# Mutating a minibinder against an IS200-like transposase domain

The starting design is a 69-residue minibinder that lays two helices against a transposase IS200-like domain-containing protein from Bacteroidota.

Target sequence: MSYVKIWLHCVWCVKDRAYHIPHSFRSELLKHFRANTEDKNIHLDFINAHENHVHALINMGKQQNISTIMQYLKGESSFWINSLNMFPYHFTWQDDYYAVSIGQSQVERVRKYIQDQDAHHQRITLDDEIKQLEEKYGFERLKD

Starting binder: NEFENLSPEEKEERKKPDRIQLPFSQRNLKMRQDELKDGGLSKSKRRFIKEVVALAKGFIAEYKEELAQ

Predicted structure:
């Protein structure tokens, strides 16, 4: 029997930043992600949404892969959002996403960061937050 | 409140899509409320439409609040 622990901090963003996720929609959006991750046996520890992006803390199983998880979460939710016919445009997530592995000792700190997103993030742009994450986790944004 | 901290220029940019989305949400709400008048709806379809109605009301309220600032 193998013992595997893989924690990932994931972030994905709306494609057109001029079209914000209304605050009144966020509760239903998060509920939808939780129901679908349970259905797919994706261990979603925590998830929160802001006006133009979503943060998730995922404990990935040894037979799962991040590209399949992200394709499902983004593709299924955009399909569902568009089926509501709530927007005058076609809702899409940006193709790229961020996924960074974290150690078990950092899980509580990351969970707190995700919980506090709305309470502390009043004037930070998405670009500023991505830059902060790049510095914190030691990766560089792909320019292509 | 994120909107209240925006500059006048930033508020105006935020309002531009609201001016399109508000009337769209109002038409969507009306359409869905009319659908609920159909006595032949299944339980699951009625529940779905009720959920969309609630969302549309929330969208409308939020867009109106932002446009009023």
């Amino acid at each position: 029997m193998s013992y595997v622990k893989i924690w990932l901090h994931c972030v994905w963003c709306v494609k057109d930043r001029a079209y914000h996720i209304p605050h009144s929609f966020r509760s239903e959006l998060l509920k939808h992600f939780r129901a679908n991750t349970e259905d797919k046996n994706i261990h979603l520890d925590f998830i929160n949404a802001h006006e133009n992006h979503v943060h998730a803390l995922i404990n990935m199983g040894k037979q799962q892969n991040i590209s399949t998880i992200m394709q499902y979460l983004k593709g299924e939710s955009s399909f569902w959002i568009n089926s509501l016919n709530m927007f005058p445009y076609h809702f899409t997530w940006q193709d790229d996403y961020y996924a960074v592995s974290i150690g078990q000792s950092q899980v509580e700190r990351v969970r707190k960061y995700i919980q506090d997103q709305d309470a502390h993030h009043q004037r930070i742009t998405l670009d500023d937050e991505i830059k902060q994450l790049e510095e914190k986790y030691g990766f560089e944004r792909l320019k292509d | 409140n994120e909107f209240e901290n925006l500059s006048p220029e930033e508020k105006e940019e935020r309002k531009k899509p609201d001016r399109i989305q508000l009337p769209f949400s109002q038409r969507n709400l009306k359409m869905r409320q009319d659908e609920l008048k159909d006595g032949g709806l299944s339980k699951s379809k009625r529940r779905f439409i009720k959920e969309v109605v609630a969302l549309a009301k929330g969208f409308i309220a939020e867009y109106k609040e932002e446009l009023a600032q």

The binder's first helix follows two target loops, with Arg14 beside the target's His20 and Glu51, and Phe24 against its Asn85 to Pro88 stretch. From the second helix, Leu55, Phe59 and Glu62 meet the surface around the target's Pro22 to Glu28.

All structures and binding outcomes here are computed, not measured. Each variant is built on and compared with the reference, the best design so far.

## R14L, R32K and V52L

This variant is predicted to bind worse than the starting design. Leu14 gives up arginine's salt bridge to the target's Glu51 and its packing on His20, while Lys32 drops the hydrogen bond to the backbone of target Leu84. Leu52 gains contact with target Met86, but the pose shifts and binder Glu2 loses its salt bridge to target Arg26. The polar losses probably outweigh the gain.

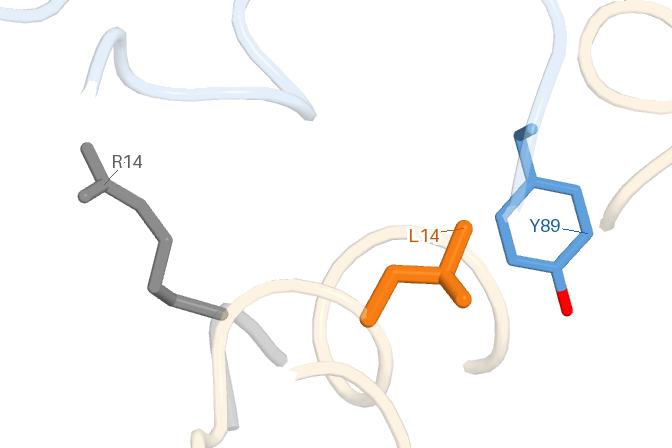
R14L near target Tyr89, with the old binder laid onto the new pose; old side chains are gray, new ones orange and target residues blue. The close-ups each come from a single predicted structure, whose polar contacts are dashed; the text goes by what most predictions agree on, which may be fewer bonds.

## F59I and E62D

The pair is predicted to destabilize the complex severely, leaving no reliable pose. In the reference, Phe59 packs against the target's Pro22, Phe25, Met86 and Phe87, and Glu62 hydrogen-bonds to the backbone of target His23 and Ser24. Isoleucine offers less surface and aspartate less reach, so either could be responsible.

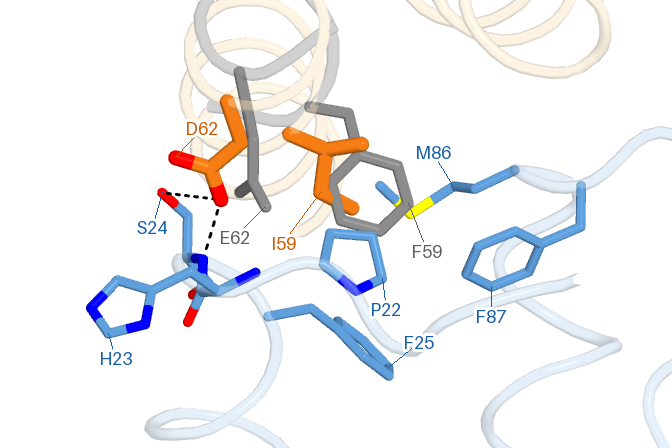
F59I and E62D beside target Pro22 to Phe25, Met86 and Phe87.

## F48H and V52L

These mutations give a better predicted binder, which becomes the reference. Val52 only grazes the target's Leu84 and Met86, whereas the longer leucine packs against Met86. His48 largely withdraws from target Leu84, so the hydrophobic gain at position 52 is the likelier explanation. V52L also appears in the first variant, where its companions may mask a benefit.

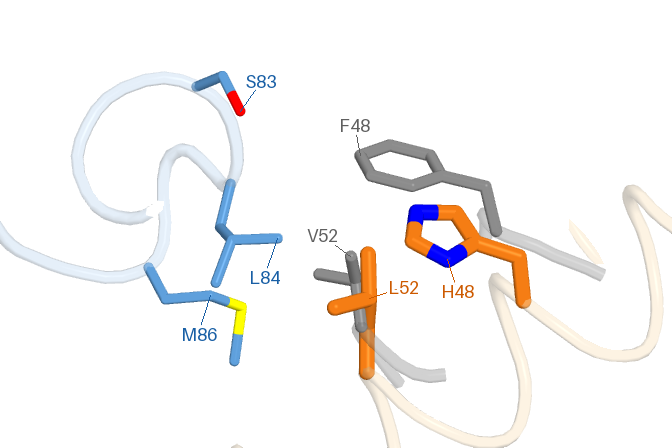
V52L and F48H next to target Ser83, Leu84 and Met86.

## R14F, S25V and N28S

A much weaker binder is expected here, and its placement is uncertain. Phenylalanine cannot reproduce Arg14's salt bridge, and serine may be too short to keep Asn28's hydrogen bond to the backbone of target Asn85. Binder Ser25 has no lasting target contact to lose.

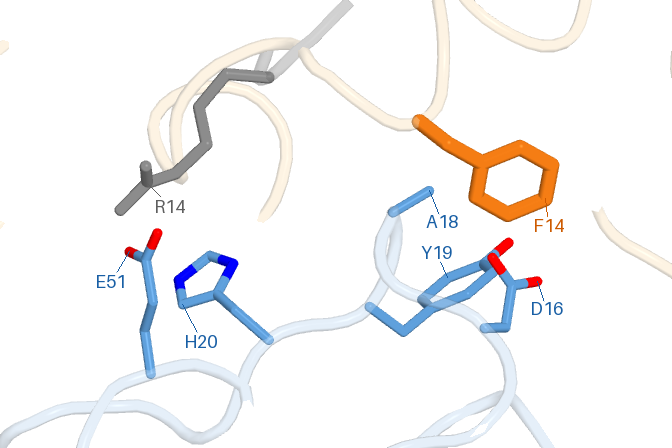
R14F laid onto the reference pose, near target Ala18, Tyr19, His20 and Glu51.

## N1Y and L52N

This combination is predicted to bind far worse. Position 1 only brushes the target with either side chain. Asn52, however, loses leucine's packing on target Met86, suggesting that a polar amide is a poor match for this hydrophobic patch.

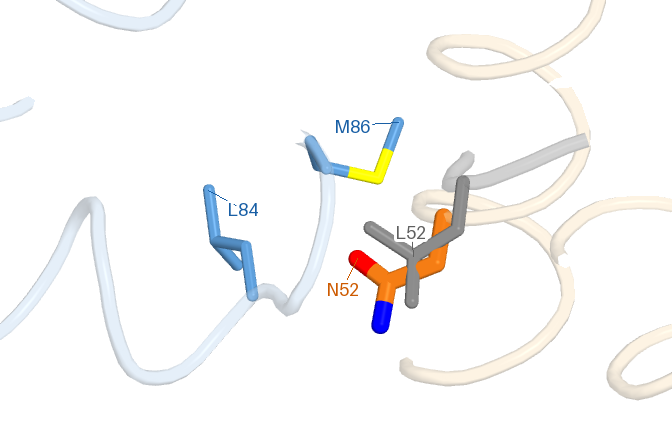
L52N beside target Leu84 and Met86.

## P17L and Q21R

Together these are predicted to stabilize the complex, and both are carried forward. Gln21 packs only on target Pro88. The longer arginine keeps that contact and also reaches the target's His20 and Tyr89, packing against and hydrogen-bonding to both. Leu17 retains proline's contact with target Tyr19 and trades Ala18 for Tyr89. Tying the two target loops together plausibly explains the gain.

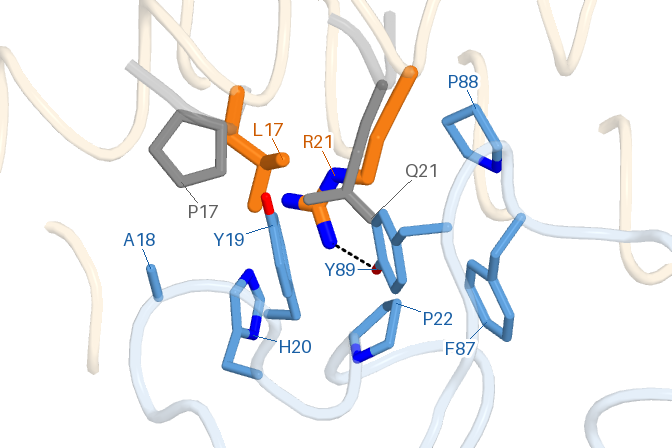
Q21R and P17L among target Ala18, Tyr19, His20, Pro88 and Tyr89.

## N28D and E62D

The result is a far poorer predicted binder with no dependable pose. Asp28 lacks the amide donor that asparagine can offer the backbone of target Asn85. Asp62 again shortens the side chain that reaches target His23 and Ser24. A second collapse involving E62D casts suspicion on it, though neither variant tests it alone.

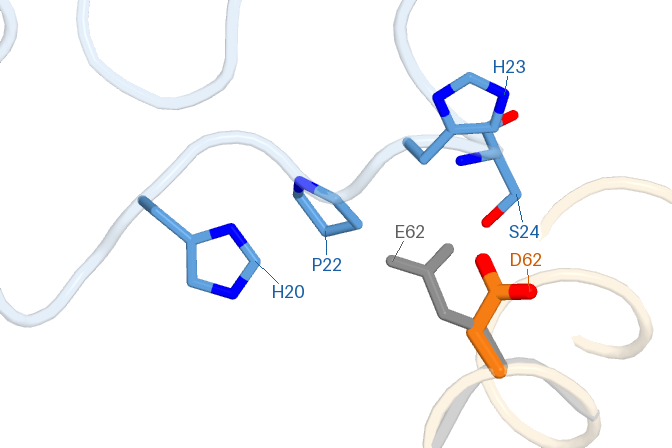
E62D laid onto the reference pose, near target His20, Pro22, His23 and Ser24.

## R32Y and E62R

Predicted binding falls sharply, and the model cannot settle on a placement. Glutamate's carboxylate suits backbone NH groups such as those of target His23 and Ser24, whereas arginine is itself a donor and carries the opposite charge. Tyr32 also replaces the arginine that bonds to the backbone of target Leu84.

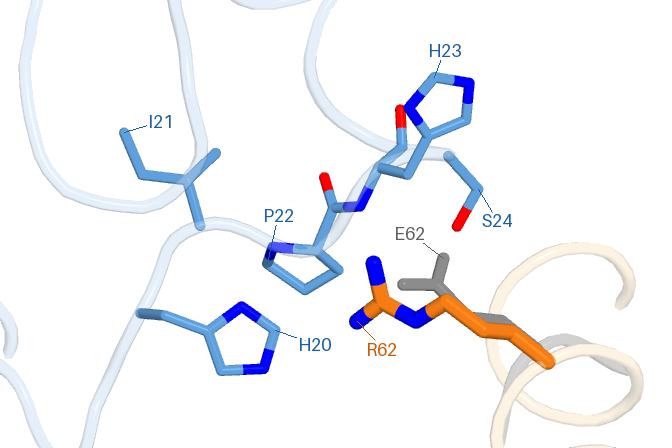
R at position 62 (E62R) laid onto the reference pose, beside target His20 to Ser24.

## R14K and R21N

This variant is expected to be a much weaker binder. Lys14 still packs on target His20, but despite its positive charge it loses the salt bridge to target Glu51 and the hydrogen bond to His20. The short Asn21 touches only target Pro88, giving up His20 and Tyr89. Reach and hydrogen-bond geometry seem to matter beyond charge or polarity alone.

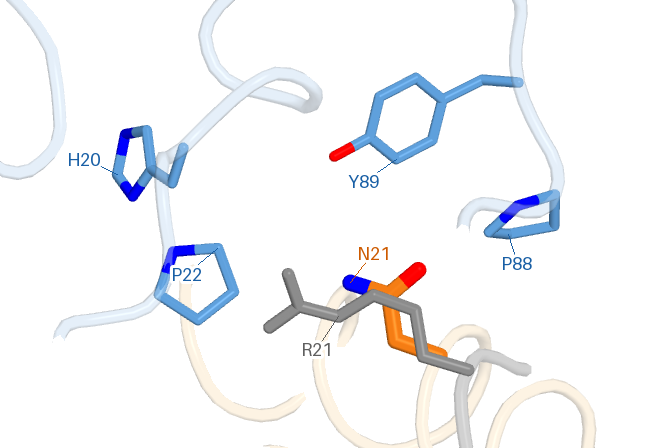
R21N near target His20, Pro22, Pro88 and Tyr89.

## R32P, L55I and G58Q

These mutations are predicted to destabilize the complex greatly, and no trustworthy pose emerges. Proline removes Arg32's hydrogen bond and may distort the first helix. Isoleucine branches closer to the backbone than Leu55, which rests on the target's Phe25 and Glu28, and glutamine adds bulk where Gly58 skims target Ser24. Any of these could contribute.

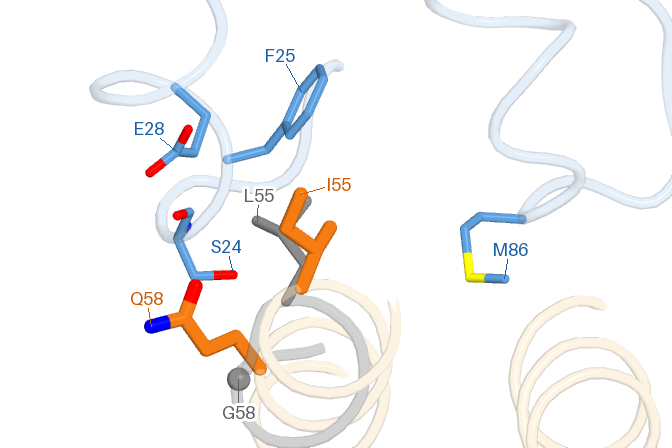
L55I and G58Q beside target Ser24, Phe25, Glu28 and Met86.

## L17R and L55S

The variant is predicted to bind much worse, with its position on the target unresolved. Arg17 puts a charge where leucine packs on the target's Tyr19 and Tyr89. Serine is probably too small and polar to cover target Phe25 as Leu55 does.

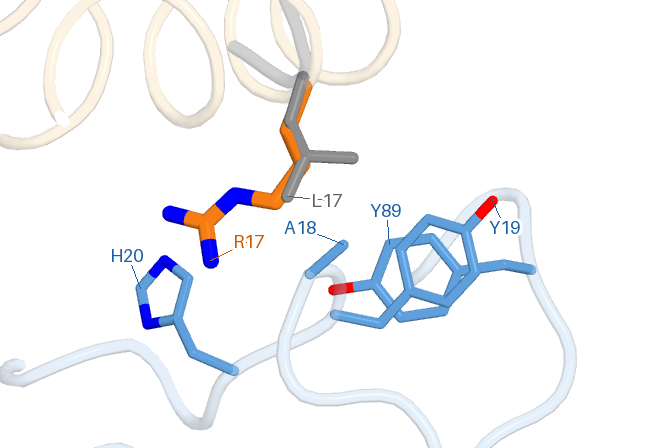
L17R laid onto the reference pose, near target Ala18, Tyr19, His20 and Tyr89.

## N5Q, L17V and R21E

This set makes a poorer predicted binder. Glu21 preserves packing on the target's Pro88 and Tyr89 and a hydrogen bond to Tyr89, but loses His20. The smaller Val17 contacts target Ala18 in place of the tyrosines, and Gln5 loses a faint contact with target Gln122. Losing the link between the loops may be the main cost.

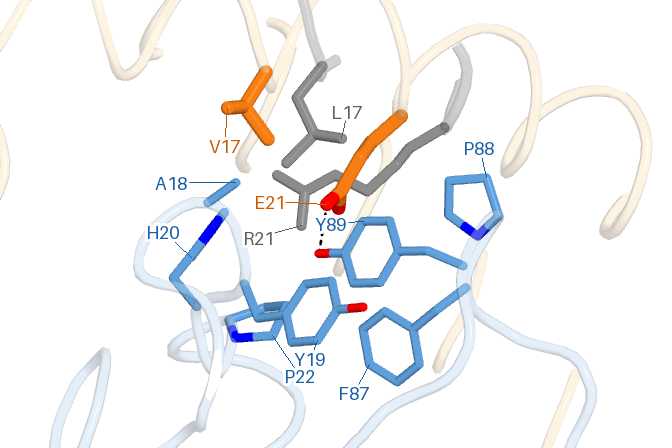
R21E and L17V among target Ala18, Tyr19, His20, Pro88 and Tyr89.

## I20V, R21Y and E51F

A stronger binder is expected from these mutations, and the variant becomes the reference. Tyr21 packs on the target's His20, Pro88 and Tyr89, replacing arginine's hydrogen bonds with one to the backbone of Ala18. The binder's Glu51 sits near the like-charged target Glu28, whereas Phe51 packs against it, presumably relieving repulsion. Val20 loses contact with target Pro88, and binder Leu17 moves from target Tyr19 to Ala18. The individual contributions cannot be separated.

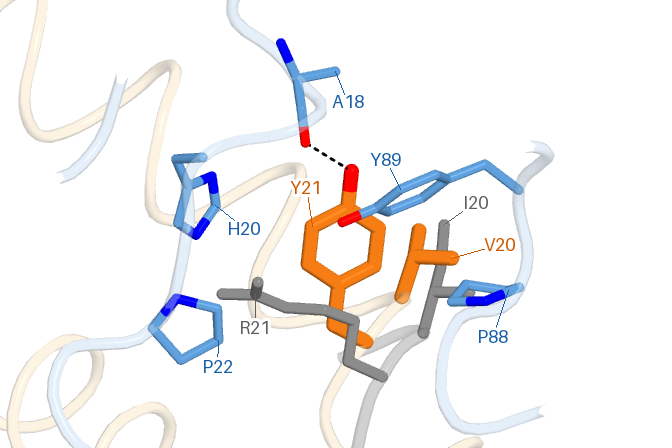
R21Y and I20V near target Ala18, His20, Pro22, Pro88 and Tyr89.

## N1R and L52V

The pair is predicted to destabilize the complex. Arg1 makes only glancing contacts, including with the target's Glu51 and Gln122. Returning to Val52 loosens the packing on target Leu84 and Met86, and binder Arg32 loses its backbone hydrogen bond there. This again suggests that position 52 needs leucine's hydrophobic reach.

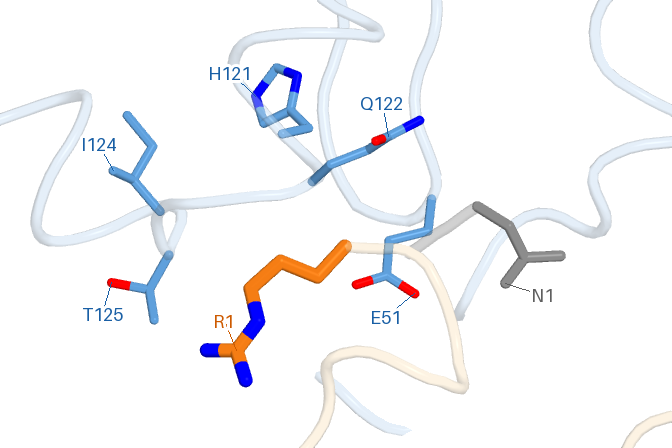
N1R with the old binder laid onto the new pose, near target Glu51, His121, Gln122, Ile124 and Thr125.

## L17F and F59Y

This variant is a much poorer predicted binder. Phe17 keeps target Ala18 and adds target Arg17, while Tyr59 keeps the target's Pro22, Phe25 and Met86 but loses Phe87. The added hydroxyl may fit badly in that nonpolar site, although such small contact changes hardly explain so large a drop.

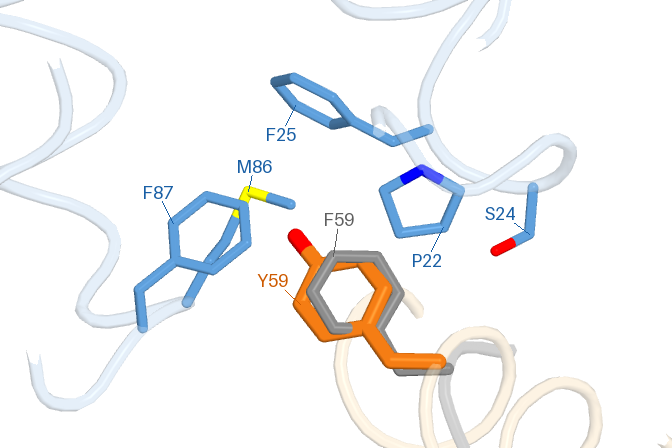
F59Y among target Pro22, Ser24, Phe25, Met86 and Phe87.

## R14N and L17M

With these mutations, the design is predicted to bind worse. Asn14 hydrogen-bonds to target Arg123 but abandons His20 and the salt bridge to target Glu51. Met17 adds packing on target His20, apparently too little to compensate.

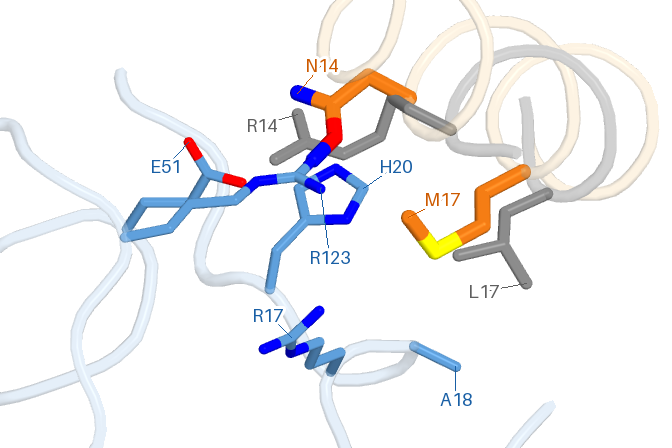
R14N and L17M near target Arg17, Ala18, His20, Glu51 and Arg123.

## The resulting design

The best design carries P17L, I20V, Q21Y, F48H, E51F and V52L. It is predicted to bind far better than the start, with a confidently modelled interface.

Final binder: NEFENLSPEEKEERKKLDRVYLPFSQRNLKMRQDELKDGGLSKSKRRHIKFLVALAKGFIAEYKEELAQ

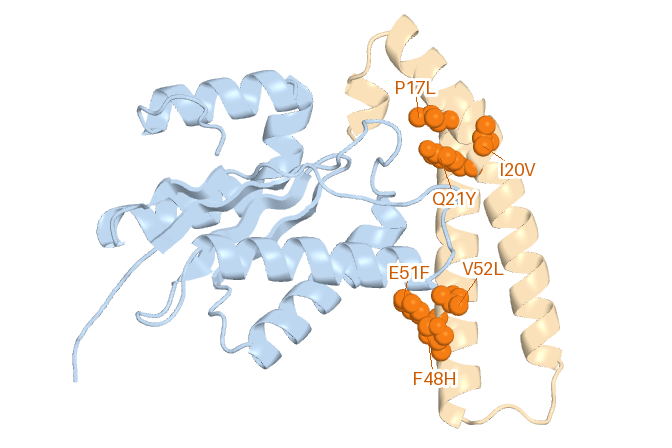
The whole final complex, with the target pale blue, the binder pale orange and side chains that differ from the start as orange spheres.

## What this target wants from a binder

The predictions favor a hydrophobic center: binder Phe24 and Phe59 around the target's Met86 and Phe87, Leu52 on Leu84 and Met86, and Leu55 on Phe25. Position 21 does best with a large side chain, tyrosine or arginine, spanning target His20, Pro88 and Tyr89, with leucine nearby at position 17. Beside target Glu28, phenylalanine looks preferable to another acid.

Around this center, the predictions favor keeping binder Arg14 for target Glu51, Glu62 for the His23 and Ser24 backbone, and Asn28 and Arg32 for the backbone of Asn85 and Leu84. They disfavor shrinking the central side chains, making them polar, or replacing the polar anchors, even conservatively. Because every variant combines mutations, each single-position preference remains an inference.